# Nanobody substitutions at the surface of a quercetin dioxygenase-like cupin

The site on this quercetin dioxygenase-like cupin family protein from the Terrabacteria group posed a mixed chemical problem. Its strands and loops placed nonpolar side chains among histidines and charged groups, so a binder had to cover hydrophobic surface while compensating polar atoms for displaced water. All structures and binding effects described here were computed, and none was tested by experiment.

Target sequence: MPHLNVRRIVTGHDSEGNAVIREDKTMETKVLGAEAEMVLAWTTAEFPSDNSDEFDGALREVRRVSPGGSVLQFVTMHPHTASKHHRTHSLDYGIVLEGHVTLQLDNGEETVCGPGDVVIQRGTIHTWRNDTDEPTKVAFILLDAKPVEIAGKVLEPEN

Starting nanobody sequence: QVQLVESGGGLVQAGGSLRLSCAASGRTSSIESMGWFRQAQGKEREFVATISSIGGSTYYTNSVKGRFTISRDDATNTVYLQMNSLKPEDTAIYYCAAIVADDWFSLVSESSYDYWGQGTQVTVSS

Predicted structure:
């Protein structure tokens, strides 16, 4: 059984404008090989968001970044796993919910993050590693962002 | 395409030392991690040690921790396994392996390793 259990509560409005709960369910997990589990909880496709739209944001086809919008996802990393070293054109908030994860950047720059810690990922190339013997659970919010330019050079996704 | 070539195996007395080498060639820039697995006669292949290409982070299976050291020479794309205080239980074929996966990967699961060497025999006599 997956270890990632995400109860998603989505609010909305009835035809009279009253605030209501539209959906309250445990989300289906996506197993990312033997190494991780993920829940896509929501996406938006524009900013400011359109809260009159009845579309379930978790059904939007999104690769990594939602153009013009946002992504909310939850990831459980199994012990001794790592992500591919890469960059996305996004502003990411990574909030550690359980366990410890190592954020690794360039030139050996890294830090260990534990429960309650927040990472603000500003388009930096990185790896997430679980160097521990316990699962790690992280919430990620990715906001579409302009590519980073340094000295006139656009920093591209990892090749 | 990555090619891995091991060397340095052989016969050694218990308590001795041996250094294995694994030279990588081909598309080596795509390697996320390189490591060593071993397979004793009649047993399943097991994880020994791994080293990340960026940052040089290492991890070891418990039975070799403190006795084996994995290291990397970036200039030659070669990974080494220094094996000290060898025991007869360390007798096995040692395989070099590399991860080039595009997604999440396990550092300890052989299924995450995309390329493998032919193996080199290490025999530790009592």
């Amino acid at each position: 059984m997956p270890h990632l259990n995400v109860r998603r509560i989505v609010t909305g409005h009835d035809s009279e404008g009253n605030a209501v709960i539209r959906e309250d369910k445990t989300m289906e997990t996506k197993v990312l090989g033997a190494e991780a589990e993920m829940v896509l909880a929501w996406t938006t496709a524009e900013f400011p968001s359109d809260n009159s739209d009845e579309f379930d944001g978790a059904l939007r086809e999104v690769r990594r970044v939602s153009p013009g919008g946002s992504v909310l996802q939850f990831v459980t990393m199994h012990p001794h796993t790592a992500s591919k070293h890469h960059r996305t054109h996004s502003l990411d908030y990574g909030i550690v919910l359980e366990g410890h994860v190592t954020l690794q950047l360039d030139n050996g720059e890294e830090t260990v993050c534990g429960p309650g810690d927040v990472v603000i990922q500003r388009g930096t190339i990185h790896t997430w590693r679980n160097d521990t013997d316990e699962p790690t659970k992280v919430a990620f919010i990715l906001l579409d962002a302009k590519p980073v330019e340094i000295a006139g050079k656009v920093l591209e996704p990892e090749n | 395409q990555v090619q891995l070539v091991e060397s340095g195996g052989g016969l050694v007395q218990a308590g001795g030392s041996l250094r294995l080498s694994c030279a990588a060639s081909g598309r080596t820039s795509s390697i996320e991690s390189m490591g060593w697995f071993r397979q004793a006669q009649g047993k399943e292949r097991e994880f020994v040690a791994t080293i990340s290409s960026i940052g040089g982070s290492t991890y070891y299976t418990n039975s070799v921790k403190g006795r084996f050291t994995i290291s990397r020479d970036d200039a030659t794309n070669t990974v080494y396994l220094q094996m000290n205080s060898l025991k007869p239980e360390d007798t096995a074929i040692y395989y070099c392996a590399a991860i080039v996966a595009d997604d999440w990967f396990s550092l300890v699961s052989e299924s995450s390793y995309d390329y493998w060497g032919q193996g080199t025999q290490v025999t530790v006599s009592s």

Residues are numbered sequentially along each chain, without an antibody numbering scheme. Substitutions were made in the nanobody's binding loops (CDR1 to CDR3), each time on the best design so far.

## 1. Position 106

The first mutant changed S to L at position 106 in CDR3, where serine rested against target E35. Computed binding went down sharply. No reliable complex emerged, perhaps because leucine was too bulky and nonpolar beside a carboxylate.

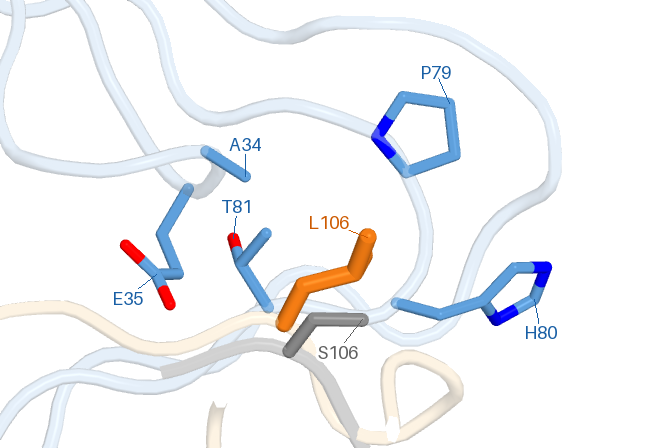
S to L at position 106 near target E35 and H80, with the old side chain gray, the new one orange and target residues blue. Each close-up shows one of several predicted models, with close polar atoms joined by dashes; only those that persist from model to model count as bonds in the text.

## 2. Positions 32 and 105

This mutant combined E to Q at position 32 (CDR1) with F to Y at position 105 (CDR3). The glutamate had formed a salt bridge with target K84, while the phenylalanine lay against target A82 and S83, its backbone hydrogen-bonded to that of A82.

The pair outperformed the start in silico and was carried forward. Y105 preserved the old contacts, and Q32 stayed against K84, exchanging the salt bridge for a hydrogen bond to the target's H85 backbone. Neither substitution could be credited separately.

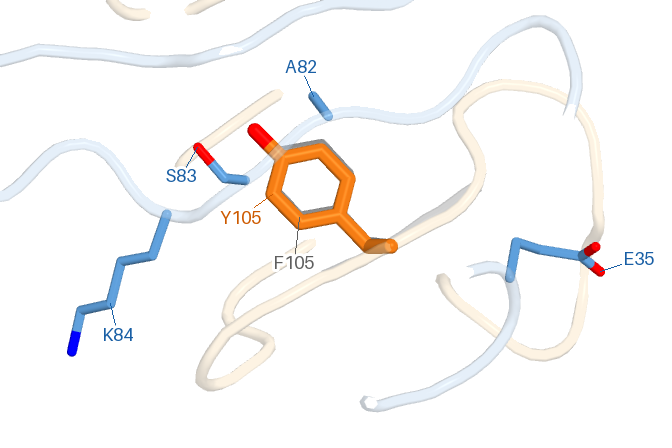
F to Y at position 105 beside target A82, S83 and K84.

## 3. Position 112

S to V at position 112 replaced a CDR3 serine that had bonded to target E35 at the start but now had no stable partner. The mutant was predicted to bind far more weakly, and its placement was uncertain. The contacts did not explain this, although the hydroxyl may have supported the loop's shape.

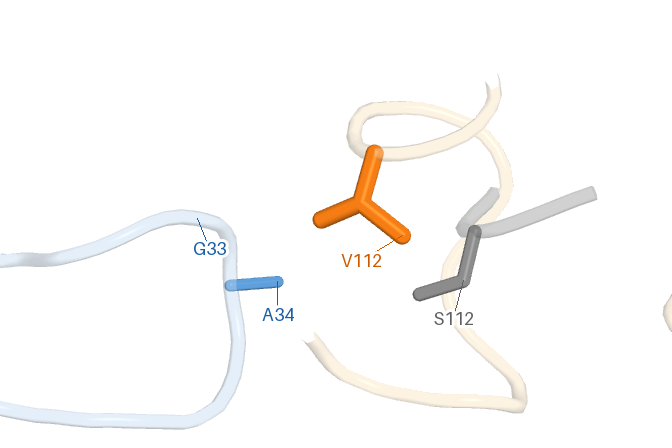
S to V at position 112 near target G33 and A34.

## 4. Position 55

In CDR2, G to N at position 55 altered a residue that only grazed target Q104. Computed binding went down, with no dependable binding geometry. The loop may have needed glycine's flexibility or small size.

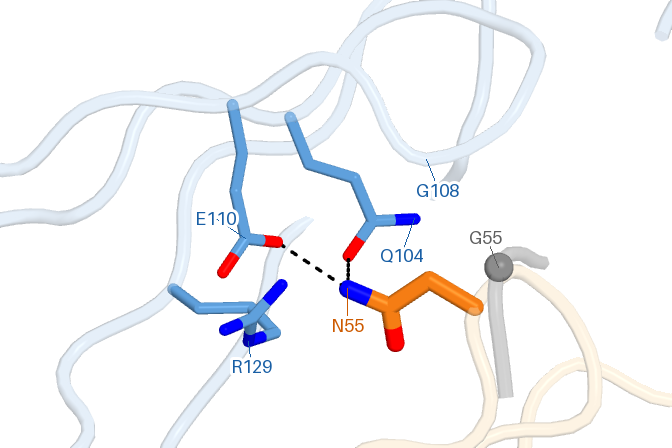
G to N at position 55 near target Q104, E110 and R129.

## 5. Positions 103 and 105

D to W at position 103 accompanied Y to L at position 105, both in CDR3. The aspartate had a salt bridge to target R64 and a backbone bond to target K84, and the tyrosine covered target A82 and S83. The modelled interface deteriorated severely, leaving no credible arrangement. Added bulk at 103, the missing ring at 105, or both could have been responsible.

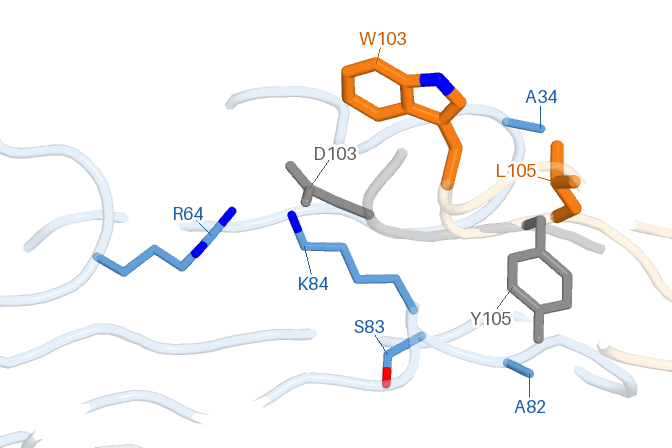
D to W at position 103 and Y to L at position 105 near target R64, A82 and K84.

## 6. Positions 101 and 108

Two CDR3 substitutions were paired: A to W at position 101, which brushed target K84, and V to Q at position 108, which leaned on target H80. The mutant underperformed badly in silico and could not be placed reliably. Crowding by tryptophan and loss of valine's nonpolar contact were both plausible causes.

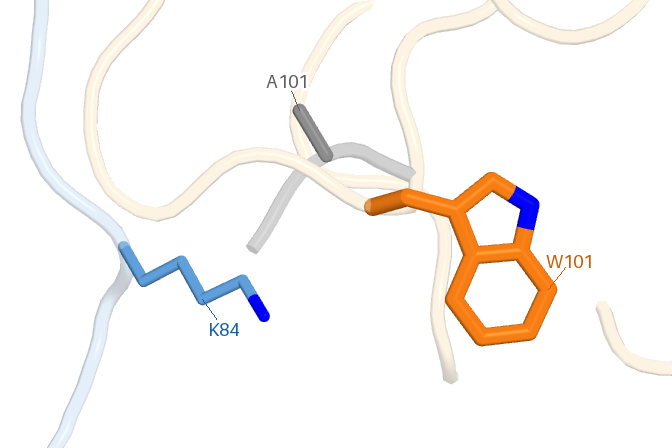
A to W at position 101 beside target K84.

## 7. Position 105

Y to P at position 105 replaced the residue whose backbone paired with target A82. Computed binding fell steeply, and no convincing complex formed. Proline lacks both an aromatic ring and a backbone NH, so it probably disturbed packing and strand-like pairing together.

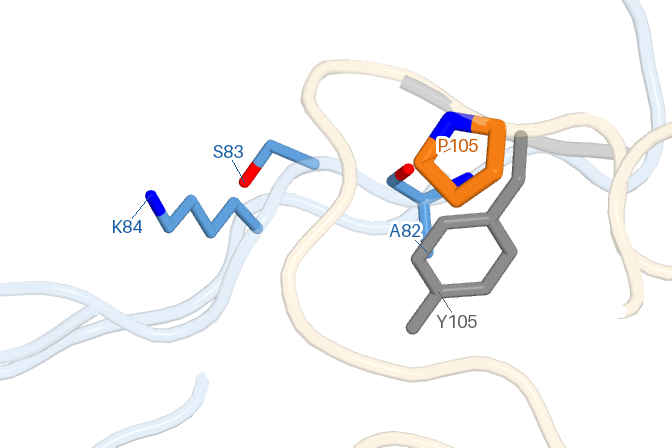
Y to P at position 105 beside target A82, S83 and K84.

## 8. Positions 103 and 105

D to S at position 103 came with Y to Q at position 105, altering the residues that met target R64 and K84, and A82 and S83, respectively. Much weaker binding was predicted, without a trustworthy orientation. Loss of the ring was again a possible cause, though inseparable here from loss of the charge.

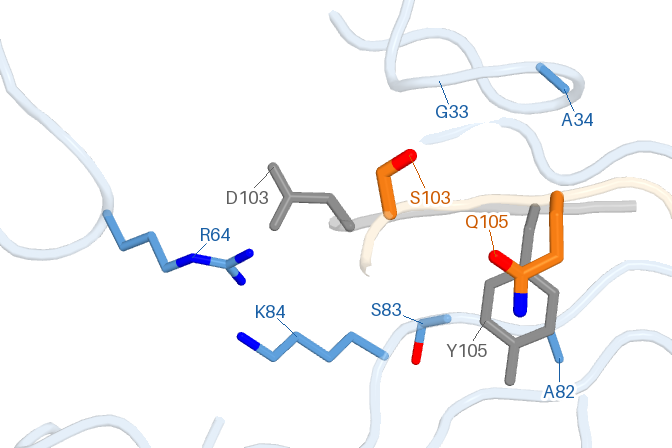
D to S at position 103 and Y to Q at position 105 near target R64, A82 and K84.

## 9. Position 59

Y to N at position 59 removed a CDR2 tyrosine that lay against target H80 and hydrogen-bonded to it. The modelled interface deteriorated, and its geometry became uncertain. Asparagine was probably too short to cover the histidine.

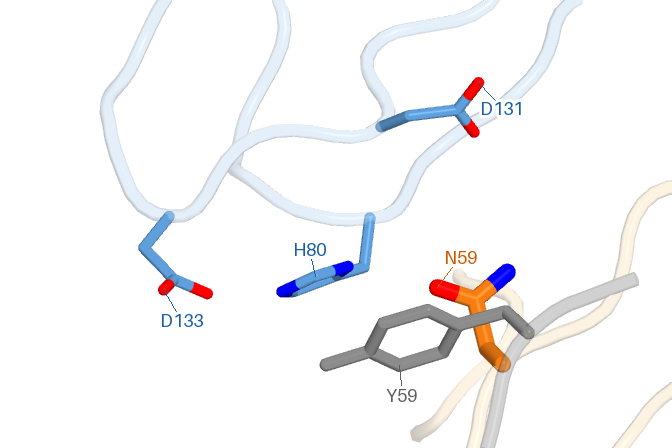
Y to N at position 59 near target H80, D131 and D133.

## 10. Position 59

Y to F at position 59 deleted only the hydroxyl from the same partner of target H80. Computed binding was essentially unchanged, and tyrosine was retained. Phenylalanine kept the packing without the hydrogen bond, suggesting that the ring was what mattered.

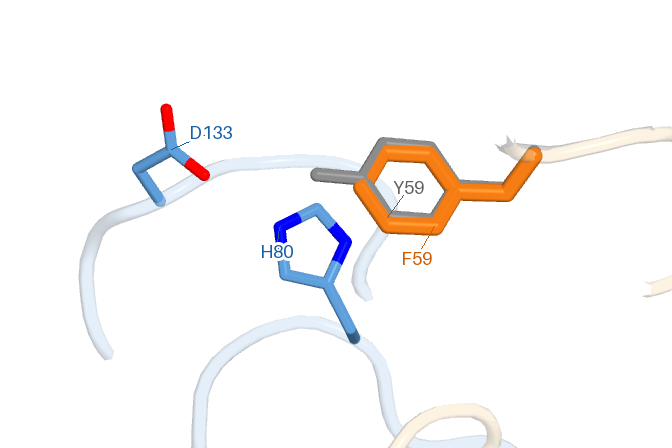
Y to F at position 59 near target H80 and D133.

## 11. Position 54

I to F at position 54 changed a CDR2 residue that touched target H85 and bonded through its backbone to target Q104. The mutant was predicted to bind more tightly and became the best design so far. Both contacts persisted, and nanobody D102 gained a backbone hydrogen bond to target R64. A flat ring may have fitted the histidine better than a branched chain.

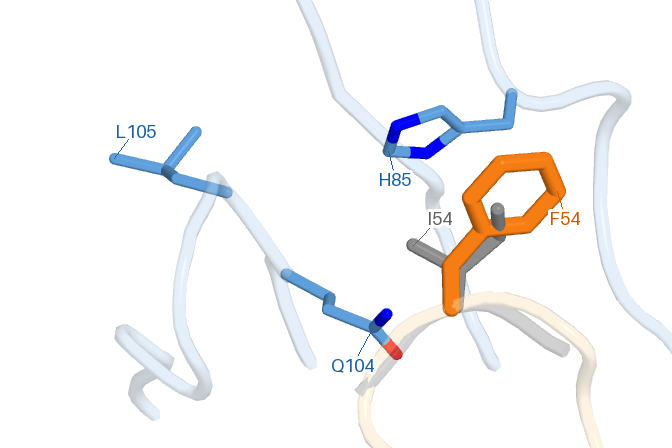
I to F at position 54 near target H85 and Q104.

## 12. Position 105

Y to V at position 105 exchanged the ring over target A82 and S83 for a short, branched group. This mutant heavily underperformed in silico, with no well-defined complex. Since valine retains a backbone NH, backbone bonding capacity alone appeared insufficient here.

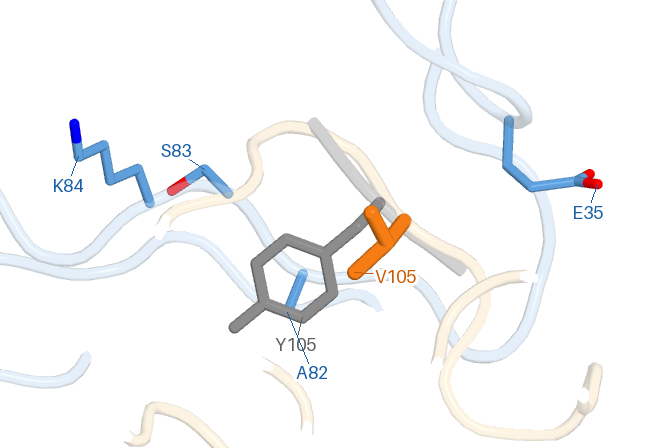
Y to V at position 105 beside target A82, S83 and K84.

## 13. Position 107

L to Y at position 107 altered a CDR3 residue that contacted target H80 through packing and a backbone bond. Computed binding went up, and the substitution was kept. Tyrosine preserved those contacts, reached target T81 and R129, and added hydrogen bonds to target H80 and D131. Nanobody S57 also bonded to target Q104. A ring with a polar tip seemed well suited to this partly charged patch.

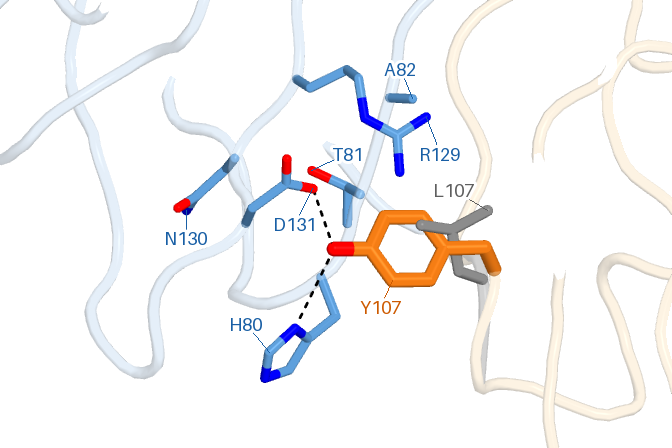
L to Y at position 107 among target H80, T81, R129 and D131.

## 14. Position 52

S to D at position 52 put a charge in CDR2 where serine had only skimmed target Q104 and R129. Predicted binding held level, so serine stayed. Aspartate formed a salt bridge with R129 and a hydrogen bond to Q104, but nanobody F54 lost its own bond to Q104. That loss and the cost of desolvating a charge may have cancelled the gains.

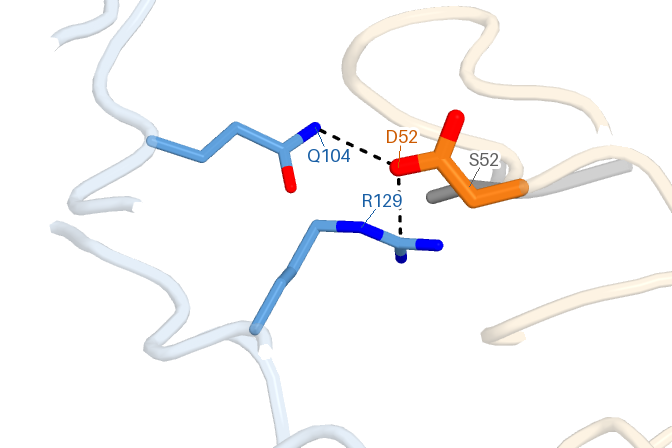
S to D at position 52 beside target Q104 and R129.

## 15. Position 103

D to G at position 103 removed a CDR3 side chain at a point where only the backbone bond to target K84 remained. The modelled interface improved, and glycine was carried forward. That bond survived, while nanobody S57 lost its bond to target Q104. No new contact explained the gain, but glycine may have eased backbone strain.

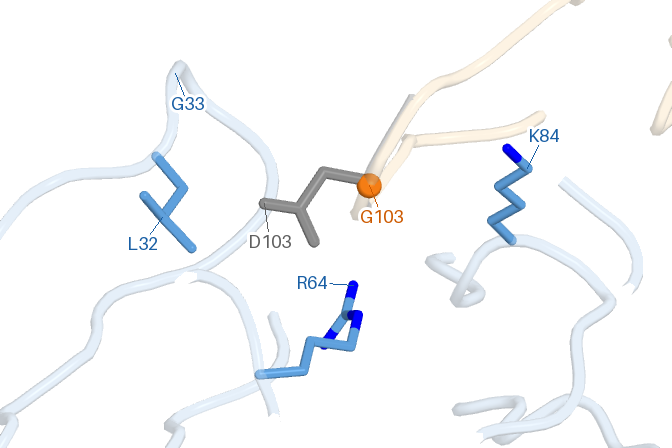
D to G at position 103 near target R64 and K84.

## 16. Position 59

Y to I at position 59 put an aliphatic group in place of the ring against target H80. Computed binding dropped markedly. Isoleucine left H80 and only grazed target D131. Nanobody Y107 lost a hydrogen bond to H80, and its new contacts with target A82 and N130 did not compensate, nor did a bond from nanobody S57 to target R129. Hydrophobicity apparently could not replace aromatic shape.

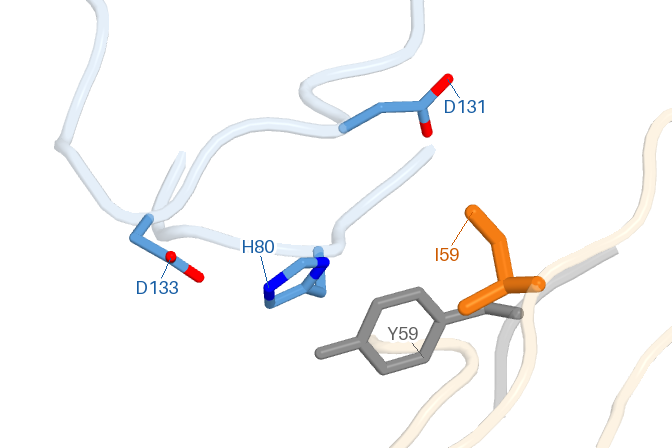
Y to I at position 59 near target H80, D131 and D133.

## 17. Position 32

Q to E at position 32 restored the original CDR1 residue where glutamine met target K84 and the H85 backbone. The mutant performed comparably in silico, and glutamine remained. Glutamate kept both contacts without recovering its salt bridge. Elsewhere, nanobody S57 replaced F54 in bonding to target Q104, and nanobody D102 bonded to target R64. This tolerance hinted that Y105 had driven the second mutant's gain, although the background had since changed.

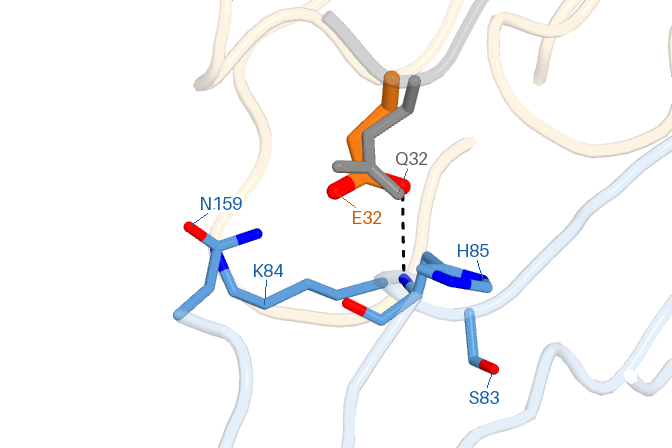
Q to E at position 32 near target K84 and H85.

## What the predictions favored

The best design overall was the fifteenth mutant, carrying Q32, F54, G103, Y105 and Y107. It was predicted to bind far more tightly than the start, with a confidently modelled interface.

Final sequence: QVQLVESGGGLVQAGGSLRLSCAASGRTSSIQSMGWFRQAQGKEREFVATISSFGGSTYYTNSVKGRFTISRDDATNTVYLQMNSLKPEDTAIYYCAAIVADGWYSYVSESSYDYWGQGTQVTVSS

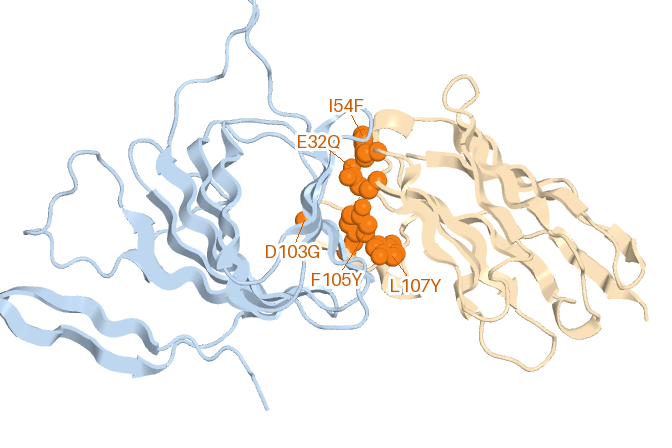
The final complex, with the target pale blue, the nanobody pale orange and side chains differing from the start as orange spheres.

The predictions favored a CDR3 whose backbone at positions 103, 105 and 107 paired with target K84, A82 and H80. Nanobody W104, never varied, filled a largely nonpolar patch including target A36, V75, M77 and W128. Nanobody D102 formed salt bridges with target R63 and K84, and nanobody S112 bonded to target E35.

Aromatic side chains were preferred around this core: phenylalanine at 54 against target H85, tyrosine or phenylalanine at 59 against H80, tyrosine at 105 over A82 and S83, and tyrosine at 107 reaching D131. Glycine suited 103, whereas added negative charge at 32 or 52 brought no predicted benefit. The models argued against removing the rings at 59 and 105, and against replacing the small residues G55, S106 and S112 with bulkier ones.